# Mutating a nanobody against the chaperone NapD

An arginine projecting from a strand of NapD, a chaperone from Pseudomonadota, was the most distinctive residue of this binding site, offering a positive charge, hydrogen-bond donors and a long stem to pack against.

The target sequence was: MSDKGHHHSGKTDGGNPRMSICSLVVYSKPEKVPAVSKQISAMEGVEINADSGDGRLVVSIDHPDRSHCSKMIMDMSAMKGVINTSLIYEYYE

The starting nanobody (VHH) was: QVQLVESGGGLVQAGGSLRLSCVVSGSVFNVLMQGWYRQAPGKQRELVAAIFSDGTPLYVDSVKGRFTISKDNAKKTVYLQMNSLKPEDTADYFCNLNSTSPSLGNVWGQGTQVTVSS

In silico complex, binder last:
Amino acid sequence: MSDKGHHHSGKTDGGNPRMSICSLVVYSKPEKVPAVSKQISAMEGVEINADSGDGRLVVSIDHPDRSHCSKMIMDMSAMKGVINTSLIYEYYE
Amino acid sequence: QVQLVESGGGLVQAGGSLRLSCVVSGSVFNVLMQGWYRQAPGKQRELVAAIFSDGTPLYVDSVKGRFTISKDNAKKTVYLQMNSLKPEDTADYFCNLNSTSPSLGNVWGQGTQVTVSS
Repeated sequence: MSDKGHHHSGKTDGGNPRMSICSLVVYSKPEKVPAVSKQISAMEGVEINADSGDGRLVVSIDHPDRSHCSKMIMDMSAMKGVINTSLIYEYYE
Repeated sequence: QVQLVESGGGLVQAGGSLRLSCVVSGSVFNVLMQGWYRQAPGKQRELVAAIFSDGTPLYVDSVKGRFTISKDNAKKTVYLQMNSLKPEDTADYFCNLNSTSPSLGNVWGQGTQVTVSS
């Protein structure tokens, strides 16, 4: 029997599922935006919230698995045509 | 230290207007984007509008044509003019500054409440 119940408090309810939400800017070469947008839109839980039309996209990731945001950000950073990504915020419970 | 302070929220009837301001205090550099996010009770924080360092604005579809983001670099202030407000716009509005500087990264204000009554 272990005292590490460690429920810590506060708990979120212990319930599942947990929520994981990120928001980031994806910087793409302008001529690659159609291809980058298509790939991003195909990712589970990912949505393009705004598109400047000149290579700057604001993207959100909403998924019950908290590791999903990190994986999608890494995948976006590796996409051909993506110059850089910049995380705006990350929230999960 | 860098702080963002929002103001201009309040209670307004549907169809009304409010102008939010976000003043940056402290030294900032390598700013990529500044913007406004909102969060309604029980909902996730979501983008509303952003403005890049070169002045290019972005808006989510639900606010296009109603909201205008702008900035005054001399006053270190970003504005969100909100017209034709709807009850669905009711939320806590947070200003954000996104920077490539590792020591800044992202800076958030504490929020200003906007309540739109029907």

Residues are numbered sequentially along each chain, not by an antibody scheme. All structures and effects described here came from computation, and none from experiment.

That arginine, target R56, met three residues of the binder's CDR2 loop: F52 packed against it, D54 formed a salt bridge and T56 made a hydrogen bond. Nearby, binder L58 lay against target A50, D51 and S52. CDR3 reached the target strand running from S86 to Y89, while CDR1 and framework residues covered more of the sheet.

Trial 1. The L58V variant would be expected to bind NapD much more tightly than the starting design. In CDR2, valine kept leucine's packing against target A50 and S52 but gave up D51, and binder L32 lost its contact with target Y27. Lost contacts do not explain a gain, although the shorter, β-branched side chain may have fitted this surface more comfortably. L58V became the current lead.

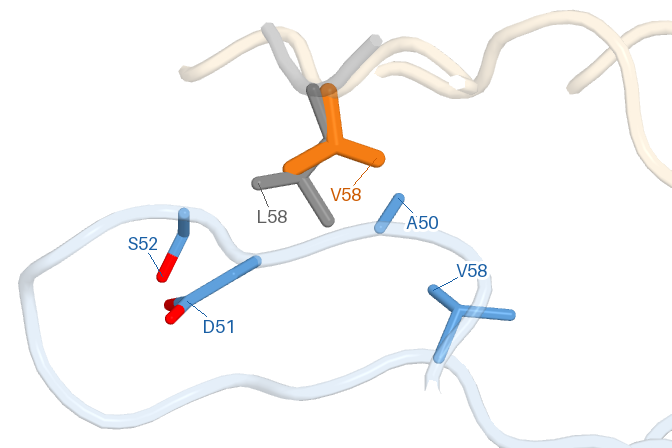
L58V beside target A50, D51, S52 and V58, with the old side chain in gray, the new one in orange and target residues in blue. Only one of the repeated predictions is pictured each time, with dashes for its possible hydrogen bonds; the discussion ignores those that don't recur across predictions.

Trial 2. For binding to the target, V58F was predicted to be highly detrimental. Valine had rested on target A50 and S52, whereas the phenylalanine variant could not be placed reliably. The ring was probably too bulky for the space, and valine stayed.

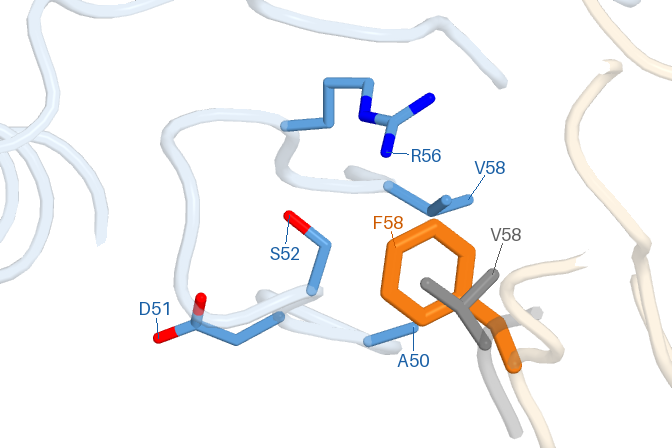
Binder mutation V58F with target A50, D51, S52, R56 and V58.

Trial 3. With F52L in CDR2, the computed strength of binding shrank sharply. Phenylalanine had packed against target V25 and R56, and with leucine no dependable binding mode emerged. Leucine is also hydrophobic, but lacks the flat aromatic face that can lie along an arginine. The mutation was dropped.

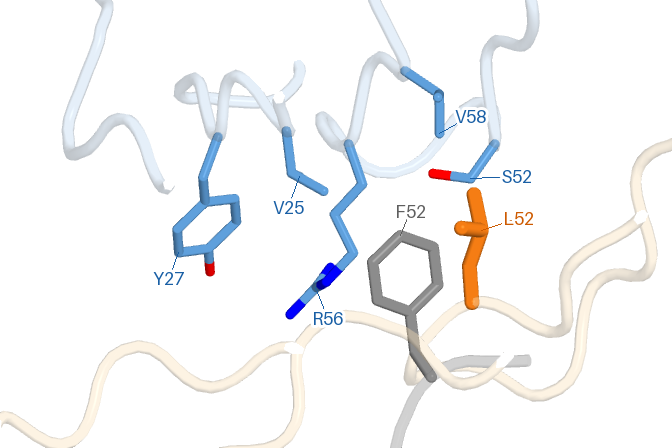
F52L among target V25, Y27, S52, R56 and V58.

Trial 4. One would expect the D54Y variant to bind far more weakly than the current lead. It removed the CDR2 carboxylate that paired with target R56, and the arrangement of the complex became uncertain. A large neutral ring apparently could not stand in for the salt bridge, so aspartate remained.

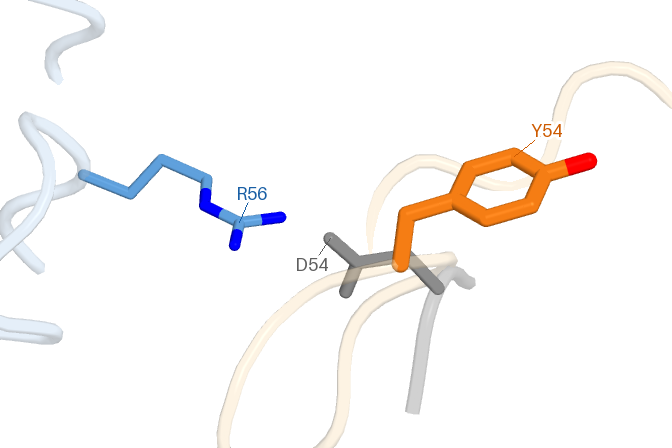
D54Y and target R56, with the variant laid onto the earlier design's pose.

Trial 5. F52Q was modelled as very harmful to binding. A flexible polar amide replaced the ring that had covered target V25 and R56, leaving no trustworthy pose. Together with the leucine result, this suggested that the ring's size and shape mattered, and phenylalanine was retained.

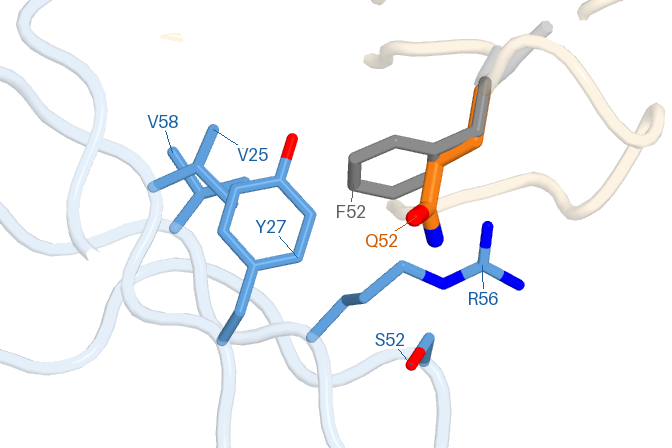
F52Q, superimposed on the earlier design's pose, with target V25, Y27, S52, R56 and V58.

Trial 6. For the T56W variant, predicted binding strength fell steeply. The small CDR2 threonine had hydrogen-bonded to target R56, but the tryptophan variant found no convincing fit. Loss of the hydroxyl, added bulk or both could have been responsible. The current lead was unchanged.

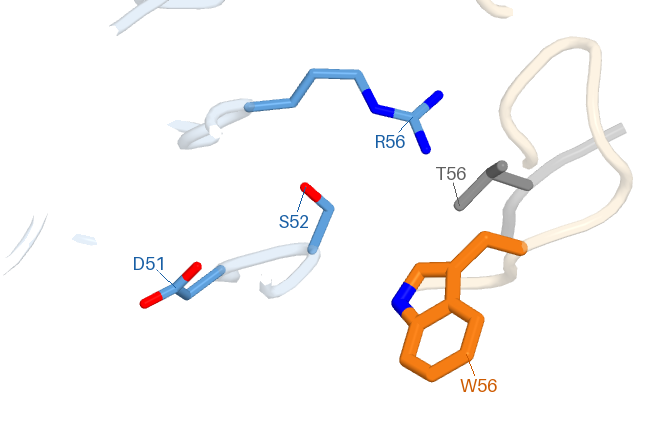
T56W near target D51, S52 and R56.

Trial 7. The V58I variant would be expected to hold the target more weakly than the current lead. Isoleucine kept the contacts with target A50 and S52 and added D51 and the target's own V58, but the binder shifted. One extra carbon may have nudged the rest of the interface out of place, so that more contacts did not mean a better fit. Valine was kept.

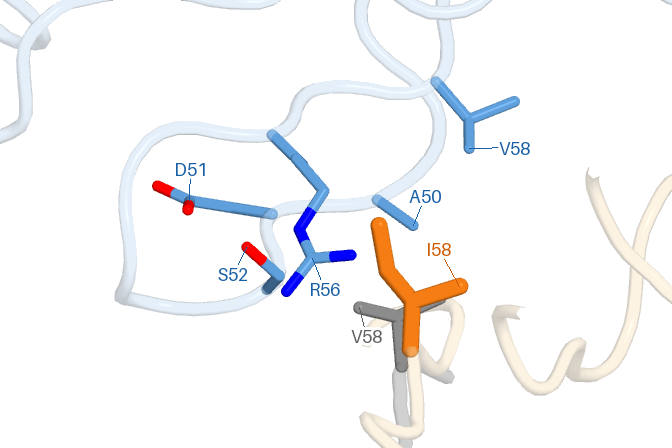
Binder mutation V58I against target A50, D51, S52, R56 and V58.

Trial 8. V58S was computed to be strongly detrimental to binding. Valine's packing on target A50 and S52 gave way to a complex with no well-defined geometry. Serine was probably too small or too polar to do the same job, and it was not adopted.

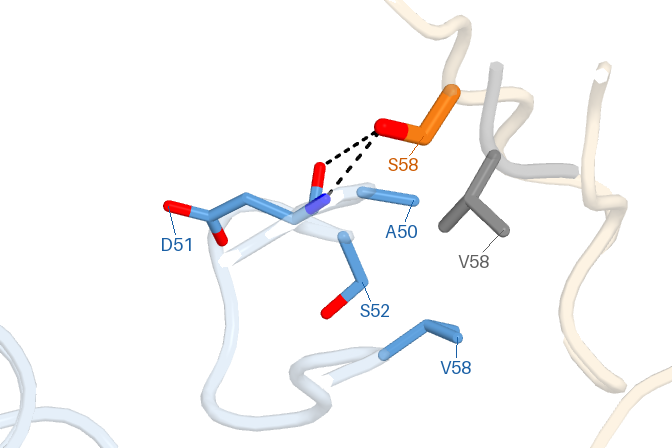
Binder mutation V58S beside target A50, D51, S52 and V58.

Trial 9. With T56Y, the modelled strength of binding dropped greatly. Tyrosine packed against target S52 and hydrogen-bonded to its backbone, but threonine's bond to target R56 was gone. As with tryptophan, the result suggested that a small side chain engaging the arginine suited this position better than a large ring. Threonine stayed.

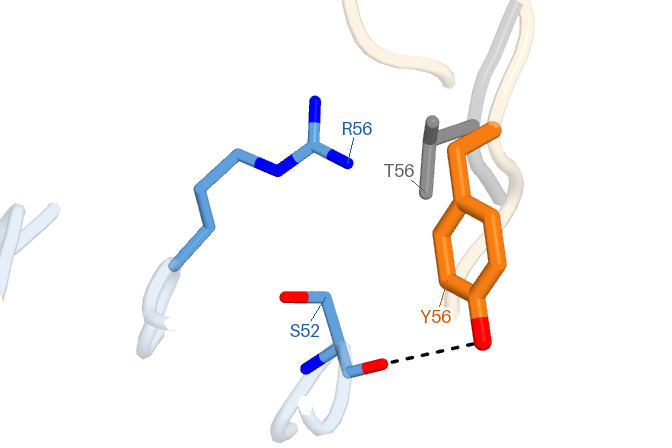
T56Y with target S52 and R56.

Trial 10. One would expect the Y59R variant to bind much more weakly than the current lead. This CDR2 tyrosine had only grazed target N49 and A50, yet the arginine variant could not be positioned with confidence. Such slight contacts do not explain the loss; perhaps tyrosine supported the binder's own local structure. The mutation was discarded.

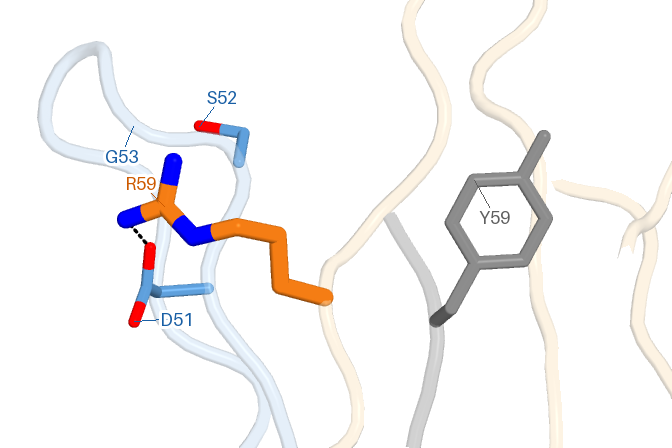
Y59R near target D51, S52 and G53.

Trial 11. For binding to NapD, L104E was predicted to be beneficial. Neither leucine nor glutamate at this CDR3 position touched the target consistently, and a hydrogen bond that the current lead made from framework Q44 to target D62 disappeared. The contacts leave the gain unexplained, though glutamate generally suits a solvent-exposed site better than leucine does. L104E joined L58V in the current lead.

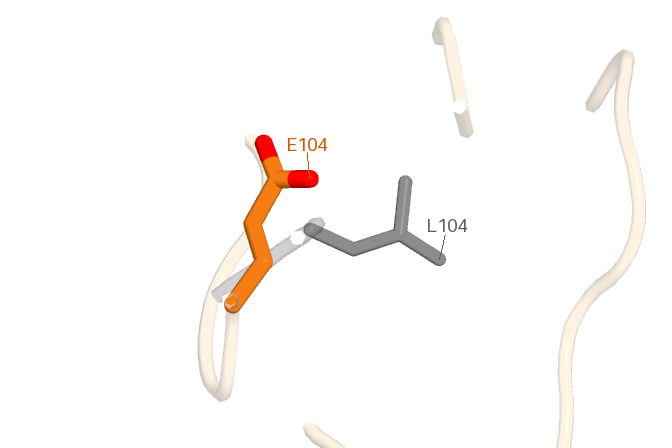
L104E, with no target residue close enough to be drawn.

Trial 12. For the N98Q variant, computed binding strength shrank. Glutamine in CDR3 preserved the hydrogen bond to target S86, added one to the backbone of L87 and packed on I88, while binder N106 lost its own bond to that L87 backbone. The longer, more flexible side chain may have cost more to hold in place than its contacts repaid. It was not carried forward.

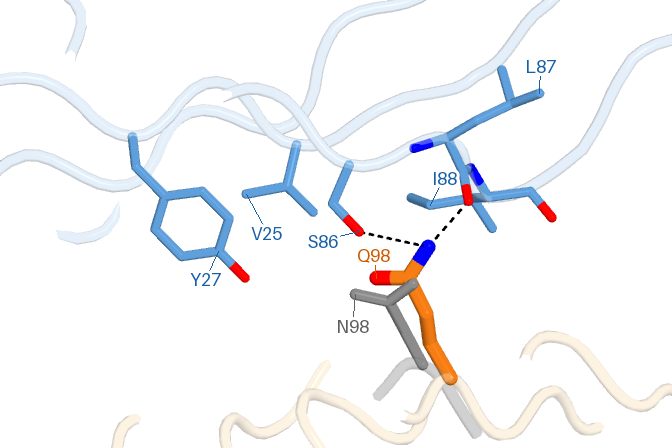
N98Q among target V25, Y27, S86, L87 and I88.

Trial 13. The N106S variant would be expected to bind less tightly than the current lead. This CDR3 residue still packed on target I88, but its hydrogen bond moved from the backbone of target L87 to that of I88. In the binder's framework, Y37 traded packing on target S23 for Y89, and R45 lost its contact with target Y89. The shorter side chain seemed to unsettle the wider interface, and asparagine remained.

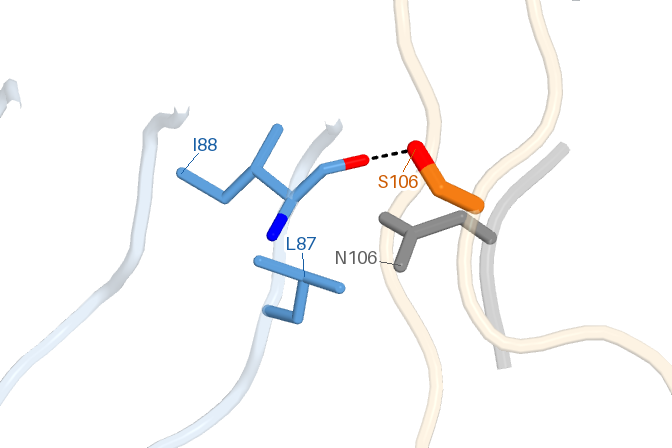
N106S beside target L87 and I88.

Trial 14. N98D was modelled as favorable for binding. Aspartate kept the hydrogen bond to target S86 and gained packing on I88, while binder N106 lost its bond to the backbone of target L87. All of this had also happened with glutamine, so these contacts alone cannot account for the opposite outcomes. A negative charge on a side chain of unchanged length was the plausible advantage. N98D entered the current lead.

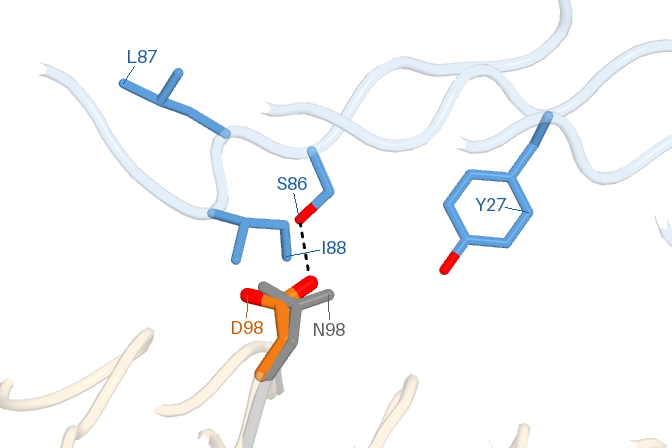
N98D with target Y27, S86, L87 and I88.

Trial 15. With D54Q, predicted binding strength declined sharply. The salt bridge to target R56 vanished, glutamine made no lasting contact, and the binder adopted a different pose. Two quite different neutral replacements had now fared badly, pointing to the charge as the important feature. Aspartate was retained.

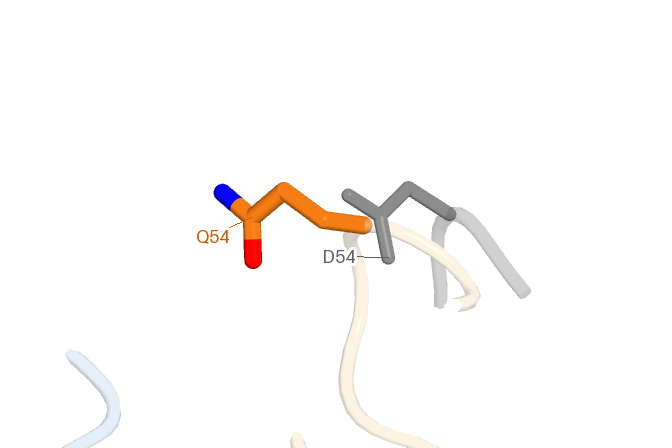
D54Q, with the old binder laid onto the new pose and no target residue near enough to be drawn.

Trial 16. One would expect the V58A variant to bind far more weakly than the current lead. Where valine had packed on target A50 and S52, alanine merely brushed these and D51, and a new contact between binder F52 and target S52 did not compensate. A lone methyl group probably left the space underfilled, and valine stayed.

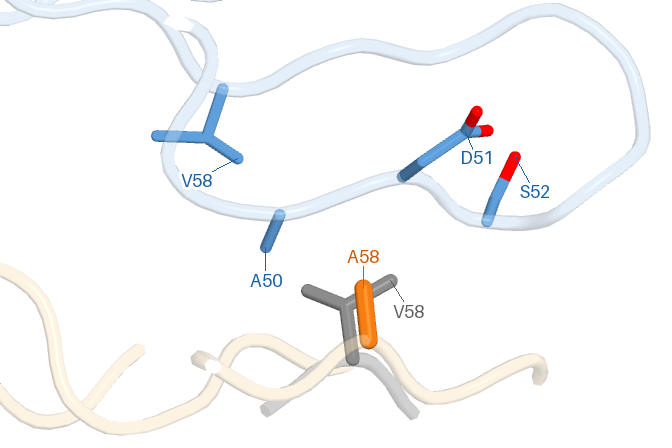
Binder mutation V58A facing target A50, D51, S52 and V58.

The best design overall came from trial 14 and carried L58V, N98D and L104E. It had a confidently modelled interface and was predicted to bind much more tightly than the starting nanobody.

Its sequence was: QVQLVESGGGLVQAGGSLRLSCVVSGSVFNVLMQGWYRQAPGKQRELVAAIFSDGTPVYVDSVKGRFTISKDNAKKTVYLQMNSLKPEDTADYFCNLDSTSPSEGNVWGQGTQVTVSS

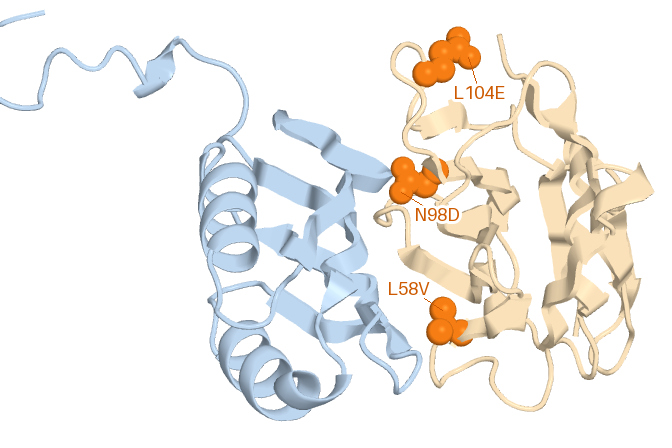
The whole final complex, with NapD in pale blue, the binder in pale orange and the side chains that differ from the start as orange spheres.

For this target, the predictions favored a binder that surrounded target R56 with a phenylalanine ring at position 52, a negative charge at 54 and a small hydrogen-bonding threonine at 56. Against target A50 and S52, they favored valine at binder position 58 over every larger, smaller or polar alternative tried. In CDR3 they preferred a short acidic side chain at 98, facing target S86 and I88, with asparagine at 106 and glutamate at 104, outside direct contact. Binder M33, Y37, Q44, R45, L47, V60 and W108 supplied the remaining packing but were never varied. The changes to avoid, by these predictions, were removing the ring at 52, neutralizing 54, adding bulk at 56 or 58, shrinking 58 or 106, lengthening 98 and placing arginine at 59.